# Designing a nanobody against ribosomal protein uS15

The target is the bacterial small ribosomal subunit protein uS15: MLTKEQKDEISKEFGKNEGDTGSTEVQIALLSARITYLTEHLQQQPKDFSSRRGLLKLVGQRRNFLNYLKSRNLSSYDTIIQRLAIRRQVSG

The starting binder is a nanobody, numbered sequentially along its chain: EVQLVESGGGLVQAGESLRLSCAASGSISIVAIMGWYRQPPGKQREGVAAINFLGKTKYAESVKGRFAISKANAKNTVYLQMNSLRPEDTAVYYCKVVRDIDVYWGQGTQVTVSS

Computed backbone of the complex, before any changes:
């Protein structure tokens, strides 16, 4: 879904250091890009139920990373949800 | 949340050019996908052009080489330069933004190309 070039550019944009490909922030950004592409795909192919399930899985995975980041670095959490336009979660 | 305002449509002669603009208000994700669609009279809405966060573009075959999509990130604005217009390009042109799980559409701008 994402090309290597796209993943590399996201890692550069959201990584803490040059070469940072695995930090929580990079993972959240990669998931957000995949969510966006799947959302566009489903607009064109609304009956692709496999992709719909995949989208829900990615949203859940991103929530887990976001919860972790919020507990470890609130400043970074606030910044990344703003940059990626992610709606704030209300714990329930 | 996000409002999209298209401008630049109008009535032109075949062979002329128009430039459409779409200004987005609100918070736009750095990984958002932006694009242009059109609905010709009596037909279904069809994709025209899209641009991703890396500036990579995609075009419908019918407009390739004649239309160019671009964006101004600092202004949250996407453009469609339409050259060598033909009567079959006559349509309402819509801006679209895919932001996370949300899809936003503009109200559309009419482009009419007379022969």
């Amino acid at each position: 879904m994402l090309t290597k070039e796209q993943k590399d550019e996201i890692s550069k944009e959201f990584g803490k250091n040059e070469g940072d490909t695995g930090s929580t922030e990079v993972q959240i950004a990669l998931l957000s890009a995949r969510i966006t592409y799947l959302t566009e795909h489903l607009q064109q192919q609304p009956k692709d139920f496999s992709s719909r399930r995949g989208l829900l899985k990615l949203v859940g995975q991103r929530r887990n990373f976001l919860n972790y980041l919020k507990s470890r670095n609130l400043s970074s959490y606030d910044t990344i949800i703003q940059r990626l336009a992610i709606r704030r979660q209300v714990s329930g | 949340e996000v409002q999209l305002v298209e401008s630049g449509g109008g009535l032109v002669q075949a062979g002329e050019s128009l430039r459409l603009s779409c200004a987005a208000s609100g918070s736009i994700s750095i990984v958002a996908i932006m694009g242009w669609y059109r609905q010709p009279p009596g037909k279904q809405r069809e994709g025209v052009a899209a641009i991703n966060f890396l500036g990579k573009t995609k075009y419908a075959e019918s407009v390739k080489g004649r239309f160019a999509i671009s964006k101004a990130n600092a202004k949250n604005t996407v453009y469609l330069q339409m050259n060598s217009l033909r009567p079959e390009d006559t349509a309402v042109y819509y801006c679209k933004v895919v932001r996370d799980i949300d899809v936003y559409w503009g109200q559309g701008t009419q482009v009419t190309v007379s022969s």

All structures and binding outcomes here are predictions from modeled interfaces, not measurements.

## 1. Position 54

What happens when the binder's Leu54, in the CDR2 loop, changes to Phe?

Predicted binding is essentially unchanged. Both side chains rest against the target's Gln6 and Glu9, so the ring finds no new partner. The starting design remains the template, the best design so far, on which each step builds.

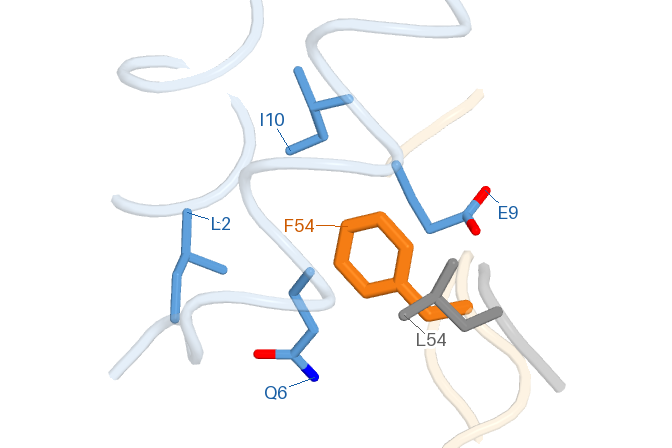
Leu54 to Phe beside target Gln6 and Glu9, with the old side chain gray, the new one orange and target residues blue. Here and below, any dashes link polar atoms that lie close in one sampled model; some don't hold up in repeat predictions, and the text doesn't count them.

## 2. Position 31

How does the binder respond to changing Val31 to Asn in CDR1?

It is predicted to bind more weakly. Valine touches the target's Ser32, Ala33 and Leu84, while asparagine keeps only Ala33. A short polar side chain probably covers this largely nonpolar patch poorly, and new bonds from binder Tyr37 and Lys96 to target Glu40 do not compensate. Val31 stays.

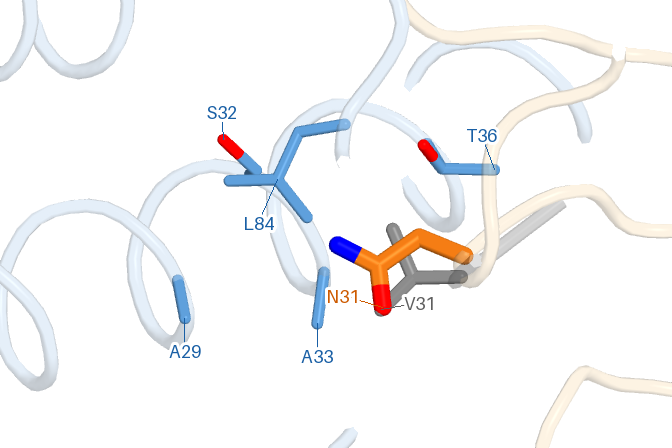
Val31 to Asn near target Ser32, Ala33 and Leu84.

## 3. Positions 30, 31 and 33

What follows from changing Ile30 to Arg, Val31 to Phe and Ile33 to Thr, all in CDR1?

Predicted affinity falls, so none is kept. Phe31 adds contacts with the target's Ile10, Phe14 and Ala29. However, Arg30 trades packing on target Phe14 and Arg83 for a salt bridge to Glu13, and Thr33 loses target Thr36. The lost packing may outweigh the gains, though no replacement can be blamed individually.

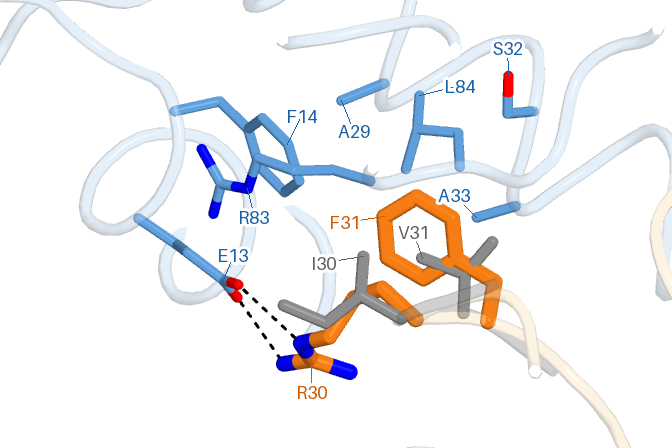
Val31 to Phe and Ile30 to Arg near target Glu13, Phe14 and Leu84.

## 4. Position 100

What is the effect of changing the binder's Asp100 to Met in CDR3?

The replacement is predicted to destabilize the complex severely, and no reliable binding pose emerges. Aspartate forms a salt bridge with the target's Arg62 and a backbone hydrogen bond to Thr39. Uncharged methionine cannot make that bridge, which suggests the charge pair is an anchor. Asp100 stays.

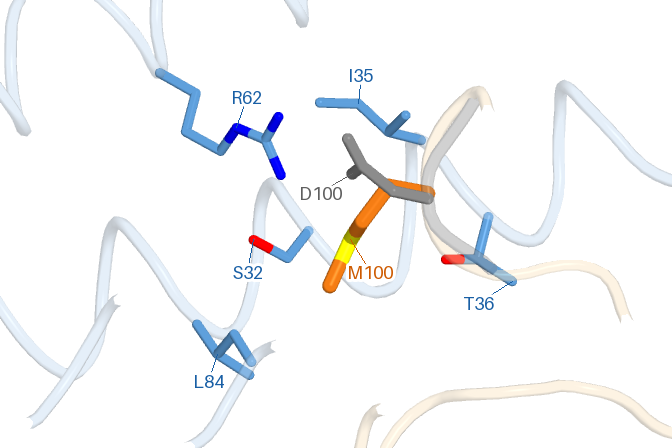
Asp100 to Met near target Thr36 and Arg62.

## 5. Positions 29, 53 and 98

How does the binder fare with Ser29 to Glu, Phe53 to Glu and Val98 to Ala, one in each CDR?

Predicted binding is far weaker, and the variant cannot be placed with confidence. In the template, Ser29 hydrogen-bonds to the target's Leu84 backbone, Phe53 touches Ile10, and Val98 lies against Thr36, Thr39 and Glu40. Putting charges beside nonpolar residues while trimming Val98 could disturb all these sites. The set is dropped.

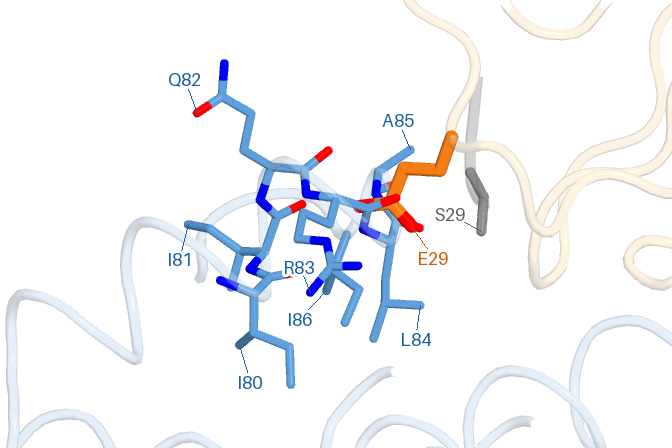
Ser29 to Glu, overlaid on the template's pose, near target Arg83 and Leu84.

## 6. Positions 27, 100 and 102

What comes of Ser27 to Thr in CDR1, with Asp100 to Tyr and Asp102 to Ala in CDR3?

The set is predicted to be highly damaging, leaves no trustworthy pose and is discarded. Ser27 only grazes the target, but Asp100 pairs with target Arg62 and Asp102 with Arg87. Removing both acids is the likely problem, although Asp102's share is not isolated.

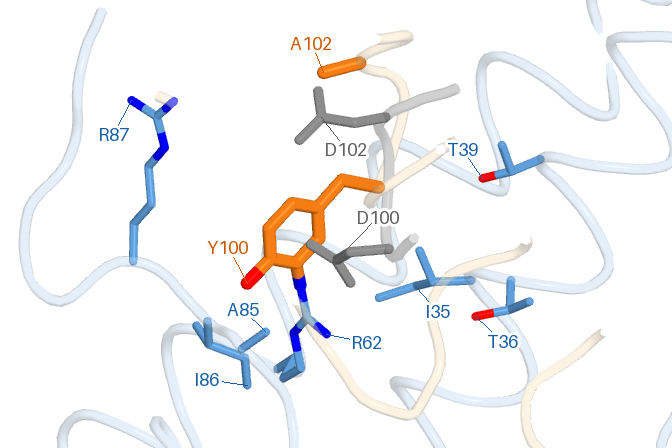
Asp100 to Tyr and Asp102 to Ala near target Arg62 and Arg87.

## 7. Position 103

Does it matter if the binder's Val103, in CDR3, changes to Thr?

Predicted affinity falls, and valine is retained. Threonine preserves valine's contact with the target's Gln43 and adds a hydrogen bond to it, so the contacts do not explain the loss. Possibly the bond fails to repay the cost of taking a hydroxyl out of water.

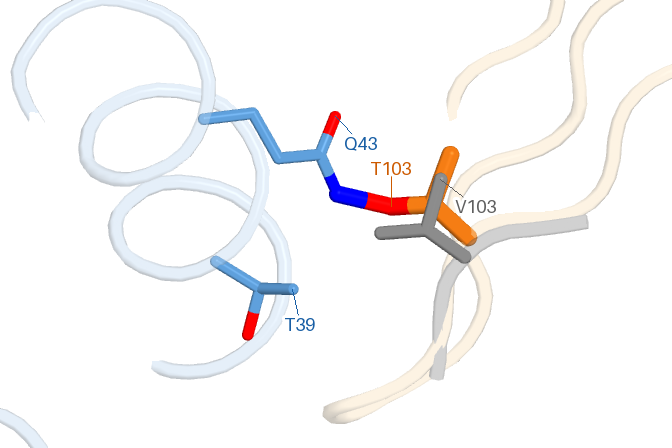
Val103 to Thr near target Thr39 and Gln43.

## 8. Positions 32, 33 and 101

What do Ala32 to Leu and Ile33 to Trp in CDR1, plus Ile101 to Ser in CDR3, do together?

The variant is predicted to bind far more weakly, without a dependable pose. In the template, Ile33 sits against the target's Thr36 and Glu40, Ala32 brushes Thr36, and Ile101 lightly meets Ile35, Thr39, Leu55 and Val59. The larger side chains may crowd the target helix, or serine may suit its nonpolar surroundings poorly. Nothing carries forward.

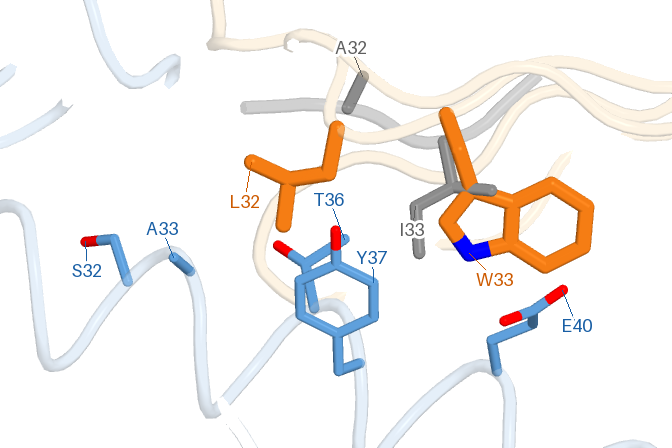
Ile33 to Trp and Ala32 to Leu, overlaid on the template's pose, near target Thr36 and Glu40.

## 9. Position 100

What if the binder's Asp100 changes to Gln?

Predicted binding is weaker, so aspartate stays. Glutamine hydrogen-bonds to the target's Arg62 and Leu84 backbone, and its own backbone bonds to Thr36 and Thr39, but the salt bridge is gone. Since the drop is milder than with methionine, neutral hydrogen bonds seem to be a partial substitute for the charge.

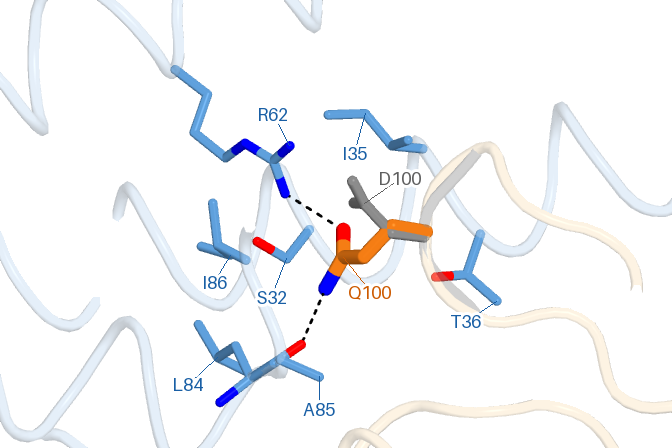
Asp100 to Gln near target Thr36, Arg62 and Leu84.

## 10. Positions 31, 54 and 98

Where do Val31 to Phe, Leu54 to Phe and Val98 to Thr, spread across the CDRs, take the binder?

Predicted affinity rises, and this becomes the template. Phe31 extends valine's reach to the target's Ile10, Phe14 and Ala29, while Phe54 adds Leu2 and Ile10. Thr98 gives up target Thr36 but hydrogen-bonds to Glu40, which also gains a salt bridge from binder Lys96.

Broader nonpolar coverage and better partners for Glu40 plausibly help. The credit belongs to the combination, since Phe54 alone was neutral and Phe31 was also part of step 3.

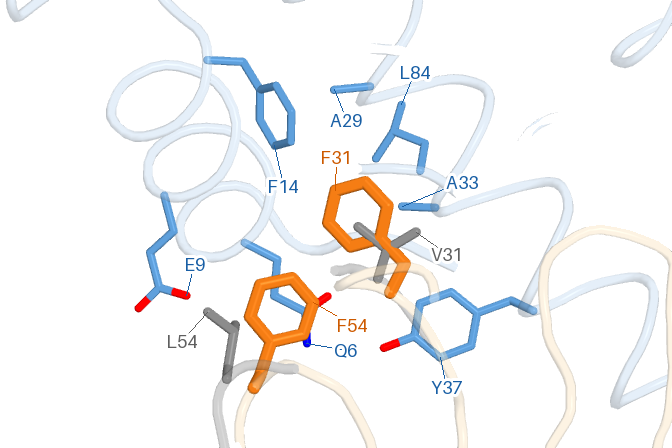
Val31 to Phe and Leu54 to Phe near target Gln6, Phe14 and Leu84.

## 11. Positions 28, 54 and 98

What results from Ile28 to Gln, Phe54 to Leu and Thr98 to Glu, again one per CDR?

Predicted binding is much weaker, with no credible pose, and the template stands. Ile28 only skims the target, and the starting design already had Leu54. Suspicion therefore falls on Glu98, which puts a negative charge where threonine bonded to the target's Glu40, though it is not tested alone.

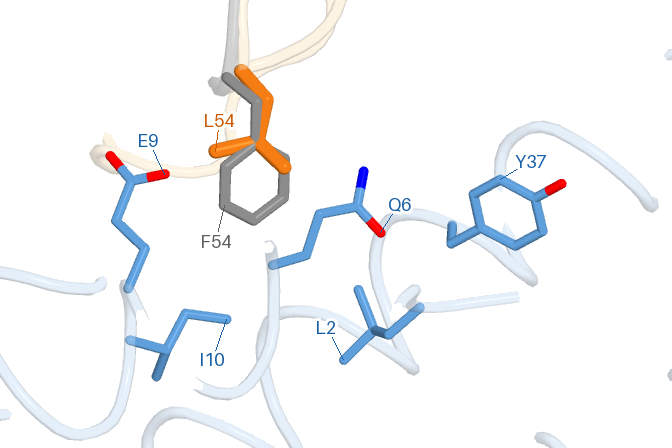
Phe54 to Leu near target Leu2, Gln6, Glu9 and Ile10.

## 12. Position 52

How does changing the binder's Asn52 to Asp in CDR2 play out?

It is predicted to stabilize the complex and joins the template. Aspartate keeps asparagine's hydrogen bond to the target's Tyr37 and also packs against that residue. A carboxylate may accept the tyrosine hydroxyl's hydrogen bond more strongly than an amide does. The gain comes despite binder Asp100 losing a backbone bond to target Thr36.

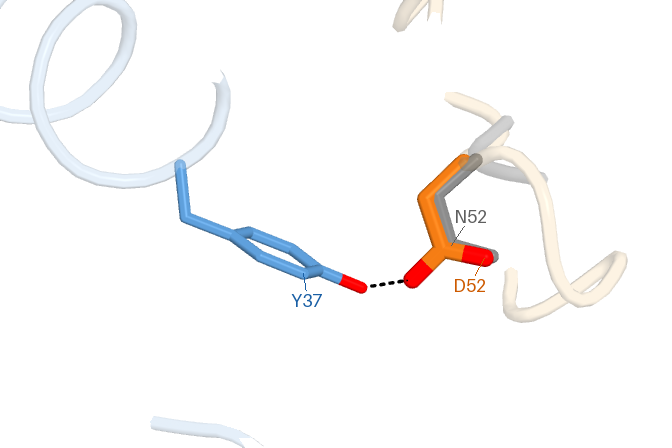
Asn52 to Asp beside target Tyr37.

## 13. Positions 27, 28 and 31

What happens in CDR1 with Ser27 to Arg, Ile28 to Leu and Phe31 to Gln?

The set is predicted to be tolerated, without clear gain, so the template is unchanged. Gln31 loses the target's Ile10 and Phe14 but still touches Ser32, Ala33 and Leu84, and hydrogen-bonds to the backbone of Ala29 and Ala33. Arg27 settles against target Gln82, while position 28 stays peripheral. These new contacts may offset the missing ring.

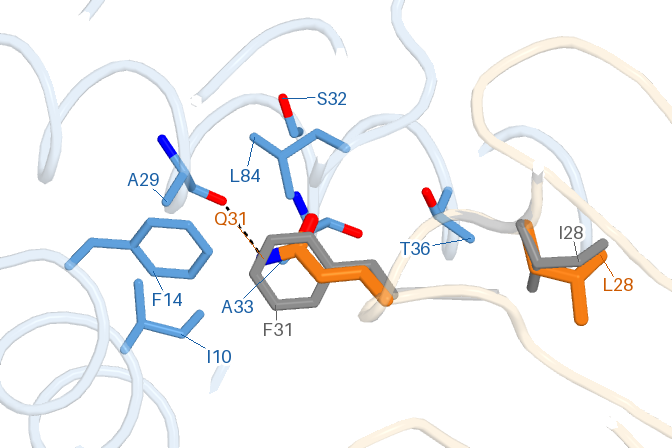
Phe31 to Gln and Ile28 to Leu, with target Ala29, Ala33 and Leu84.

## 14. Positions 27, 54 and 100

How do Ser27 to Tyr, Phe54 to Asn and Asp100 to Leu affect the binder's three CDRs?

Predicted affinity falls sharply, and the set is dropped. Tyr27 gains contacts with the target's Arg83 and Ala85, but Asn54 loses Glu9 and Ile10. Leu100 exchanges the salt bridge to target Arg62 for packing on Ser32 and Ile86. Earlier steps make that missing bridge a likely contributor.

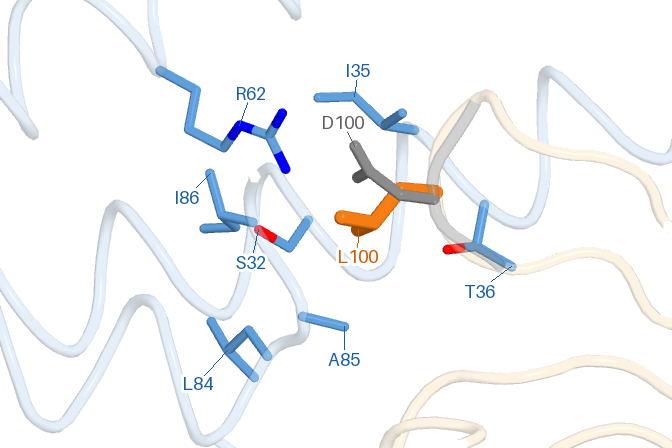
Asp100 to Leu near target Ser32, Arg62 and Ile86.

## 15. Position 29

What does changing the binder's Ser29 to Thr in CDR1 do?

Predicted binding holds about level, and serine stays. Threonine touches the target's Leu84 and Ala85 but lacks serine's hydrogen bond to the Leu84 backbone. Binder Ile30 loses its backbone bond to target Arg83, while Phe31 and Asp100 gain backbone bonds to target Thr36. The exchanges appear to cancel.

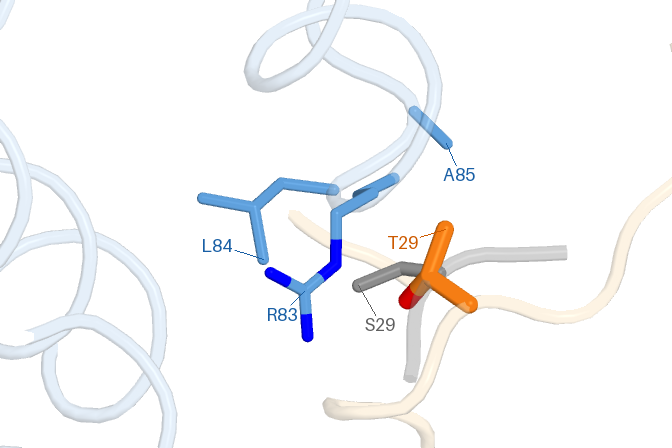
Ser29 to Thr near target Arg83, Leu84 and Ala85.

## 16. Positions 29, 30 and 32

What about Ser29 to Gly, Ile30 to Val and Ala32 to Pro, all within CDR1?

The variant is predicted to bind more tightly and becomes the template. Gly29 gives up the hydrogen bond to target Leu84. Val30 keeps Phe14 and the backbone bond to Arg83, shifting its other packing from Leu84 to Arg83. Pro32, like alanine, makes no lasting contact.

Elsewhere, target Thr36 gains packing from binder Phe53 and backbone bonds from Phe31 and Asp100. Flexible glycine and rigid proline may reshape the loop to seat its neighbors better, though their roles cannot be separated.

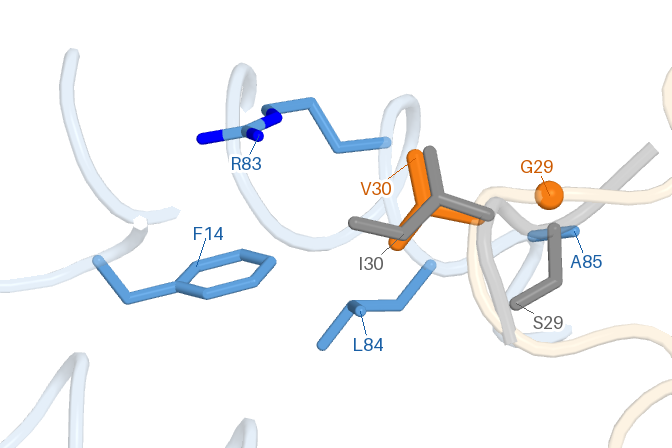
Ile30 to Val and Ser29 to Gly near target Phe14, Arg83 and Leu84.

## 17. Position 31

What is the result of changing the binder's Phe31 to Trp?

The replacement is predicted to be very damaging, so phenylalanine stays. Tryptophan touches the same target residues, including Ile10, Phe14 and Leu84, but the backbone bond to Thr36 disappears. That hardly explains so large a loss. The bigger ring may overfill the site and displace the loop.

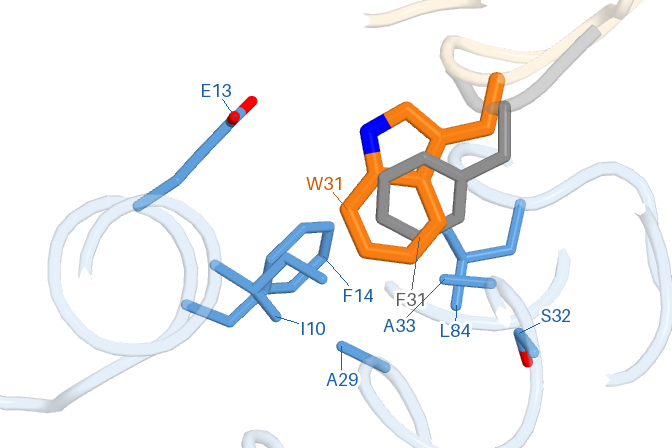
Phe31 to Trp near target Ile10, Phe14 and Leu84.

## 18. Position 33

How does the complex respond when the binder's Ile33, in CDR1, changes to His?

Predicted binding is weaker, and isoleucine is kept. Isoleucine lies across the target's Thr36, Tyr37 and Glu40, whereas histidine touches only Glu40, adding a hydrogen bond there. Covering this helix face appears to be worth more than that bond.

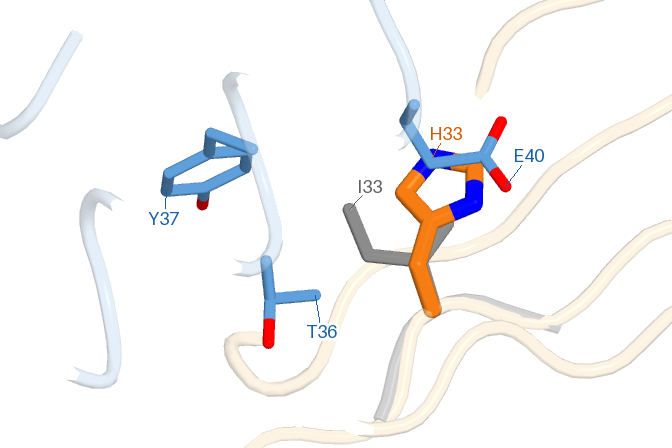
Ile33 to His near target Thr36, Tyr37 and Glu40.

## 19. Positions 30, 53 and 104

What follows from Val30 to Pro, Phe53 to Leu and Tyr104 to Asp, one in each CDR?

Predicted affinity falls, and the template stands. Pro30 leaves the target's Phe14 and Arg83 for Leu84 and, lacking a backbone NH, cannot donate a hydrogen bond. Leu53 keeps target Ala33 and Tyr37 but loses Thr36, and Asp104 loses tyrosine's faint contact with Arg87. Any of these could contribute.

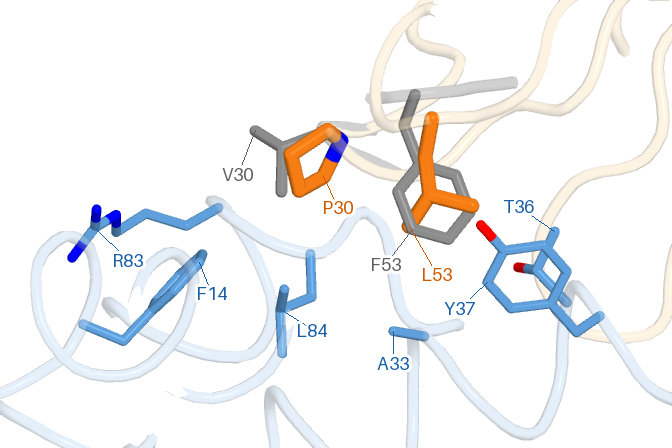
Phe53 to Leu and Val30 to Pro near target Phe14, Thr36 and Arg83.

## The final design

The best design comes from step 16. It carries Ser29 to Gly, Ile30 to Val, Val31 to Phe, Ala32 to Pro, Asn52 to Asp, Leu54 to Phe and Val98 to Thr. It is predicted to bind far more tightly than the starting design, with a confidently modeled interface.

Its sequence is: EVQLVESGGGLVQAGESLRLSCAASGSIGVFPIMGWYRQPPGKQREGVAAIDFFGKTKYAESVKGRFAISKANAKNTVYLQMNSLRPEDTAVYYCKVTRDIDVYWGQGTQVTVSS

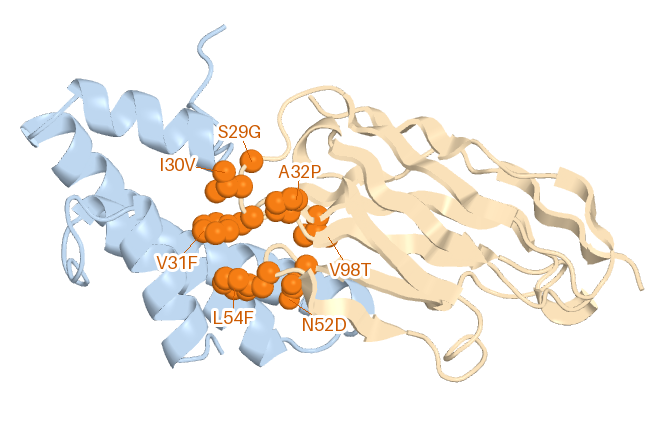
The whole final complex, with the target pale blue, the binder pale orange and side chains that differ from the start as orange spheres.

## What this target wants from a binder

The predictions favor a nonpolar center. Binder Phe31 covers the patch around target Ile10, Phe14, Ala29, Ala33 and Leu84, with Val30 alongside. Ile33 and Phe53 cover target Thr36 and Tyr37, while Phe54 or leucine lies against Gln6 and Glu9.

Around that center, they favor matched polar partners: binder Asp100 for target Arg62, Asp52 for Tyr37, Thr98 and Lys96 for Glu40, and Asp102 for Arg87. The case for aspartate is clearest at 100 and 52, where it is tested through single replacements.

They disfavor removing the charge at binder position 100, tryptophan or asparagine at 31, histidine at 33 and threonine at 103. Less certainly, they warn against glutamate at 98, proline at 30 and extra bulk at 32 and 33. An added hydrogen bond does not reliably raise predicted affinity, especially when it costs packing or a salt bridge.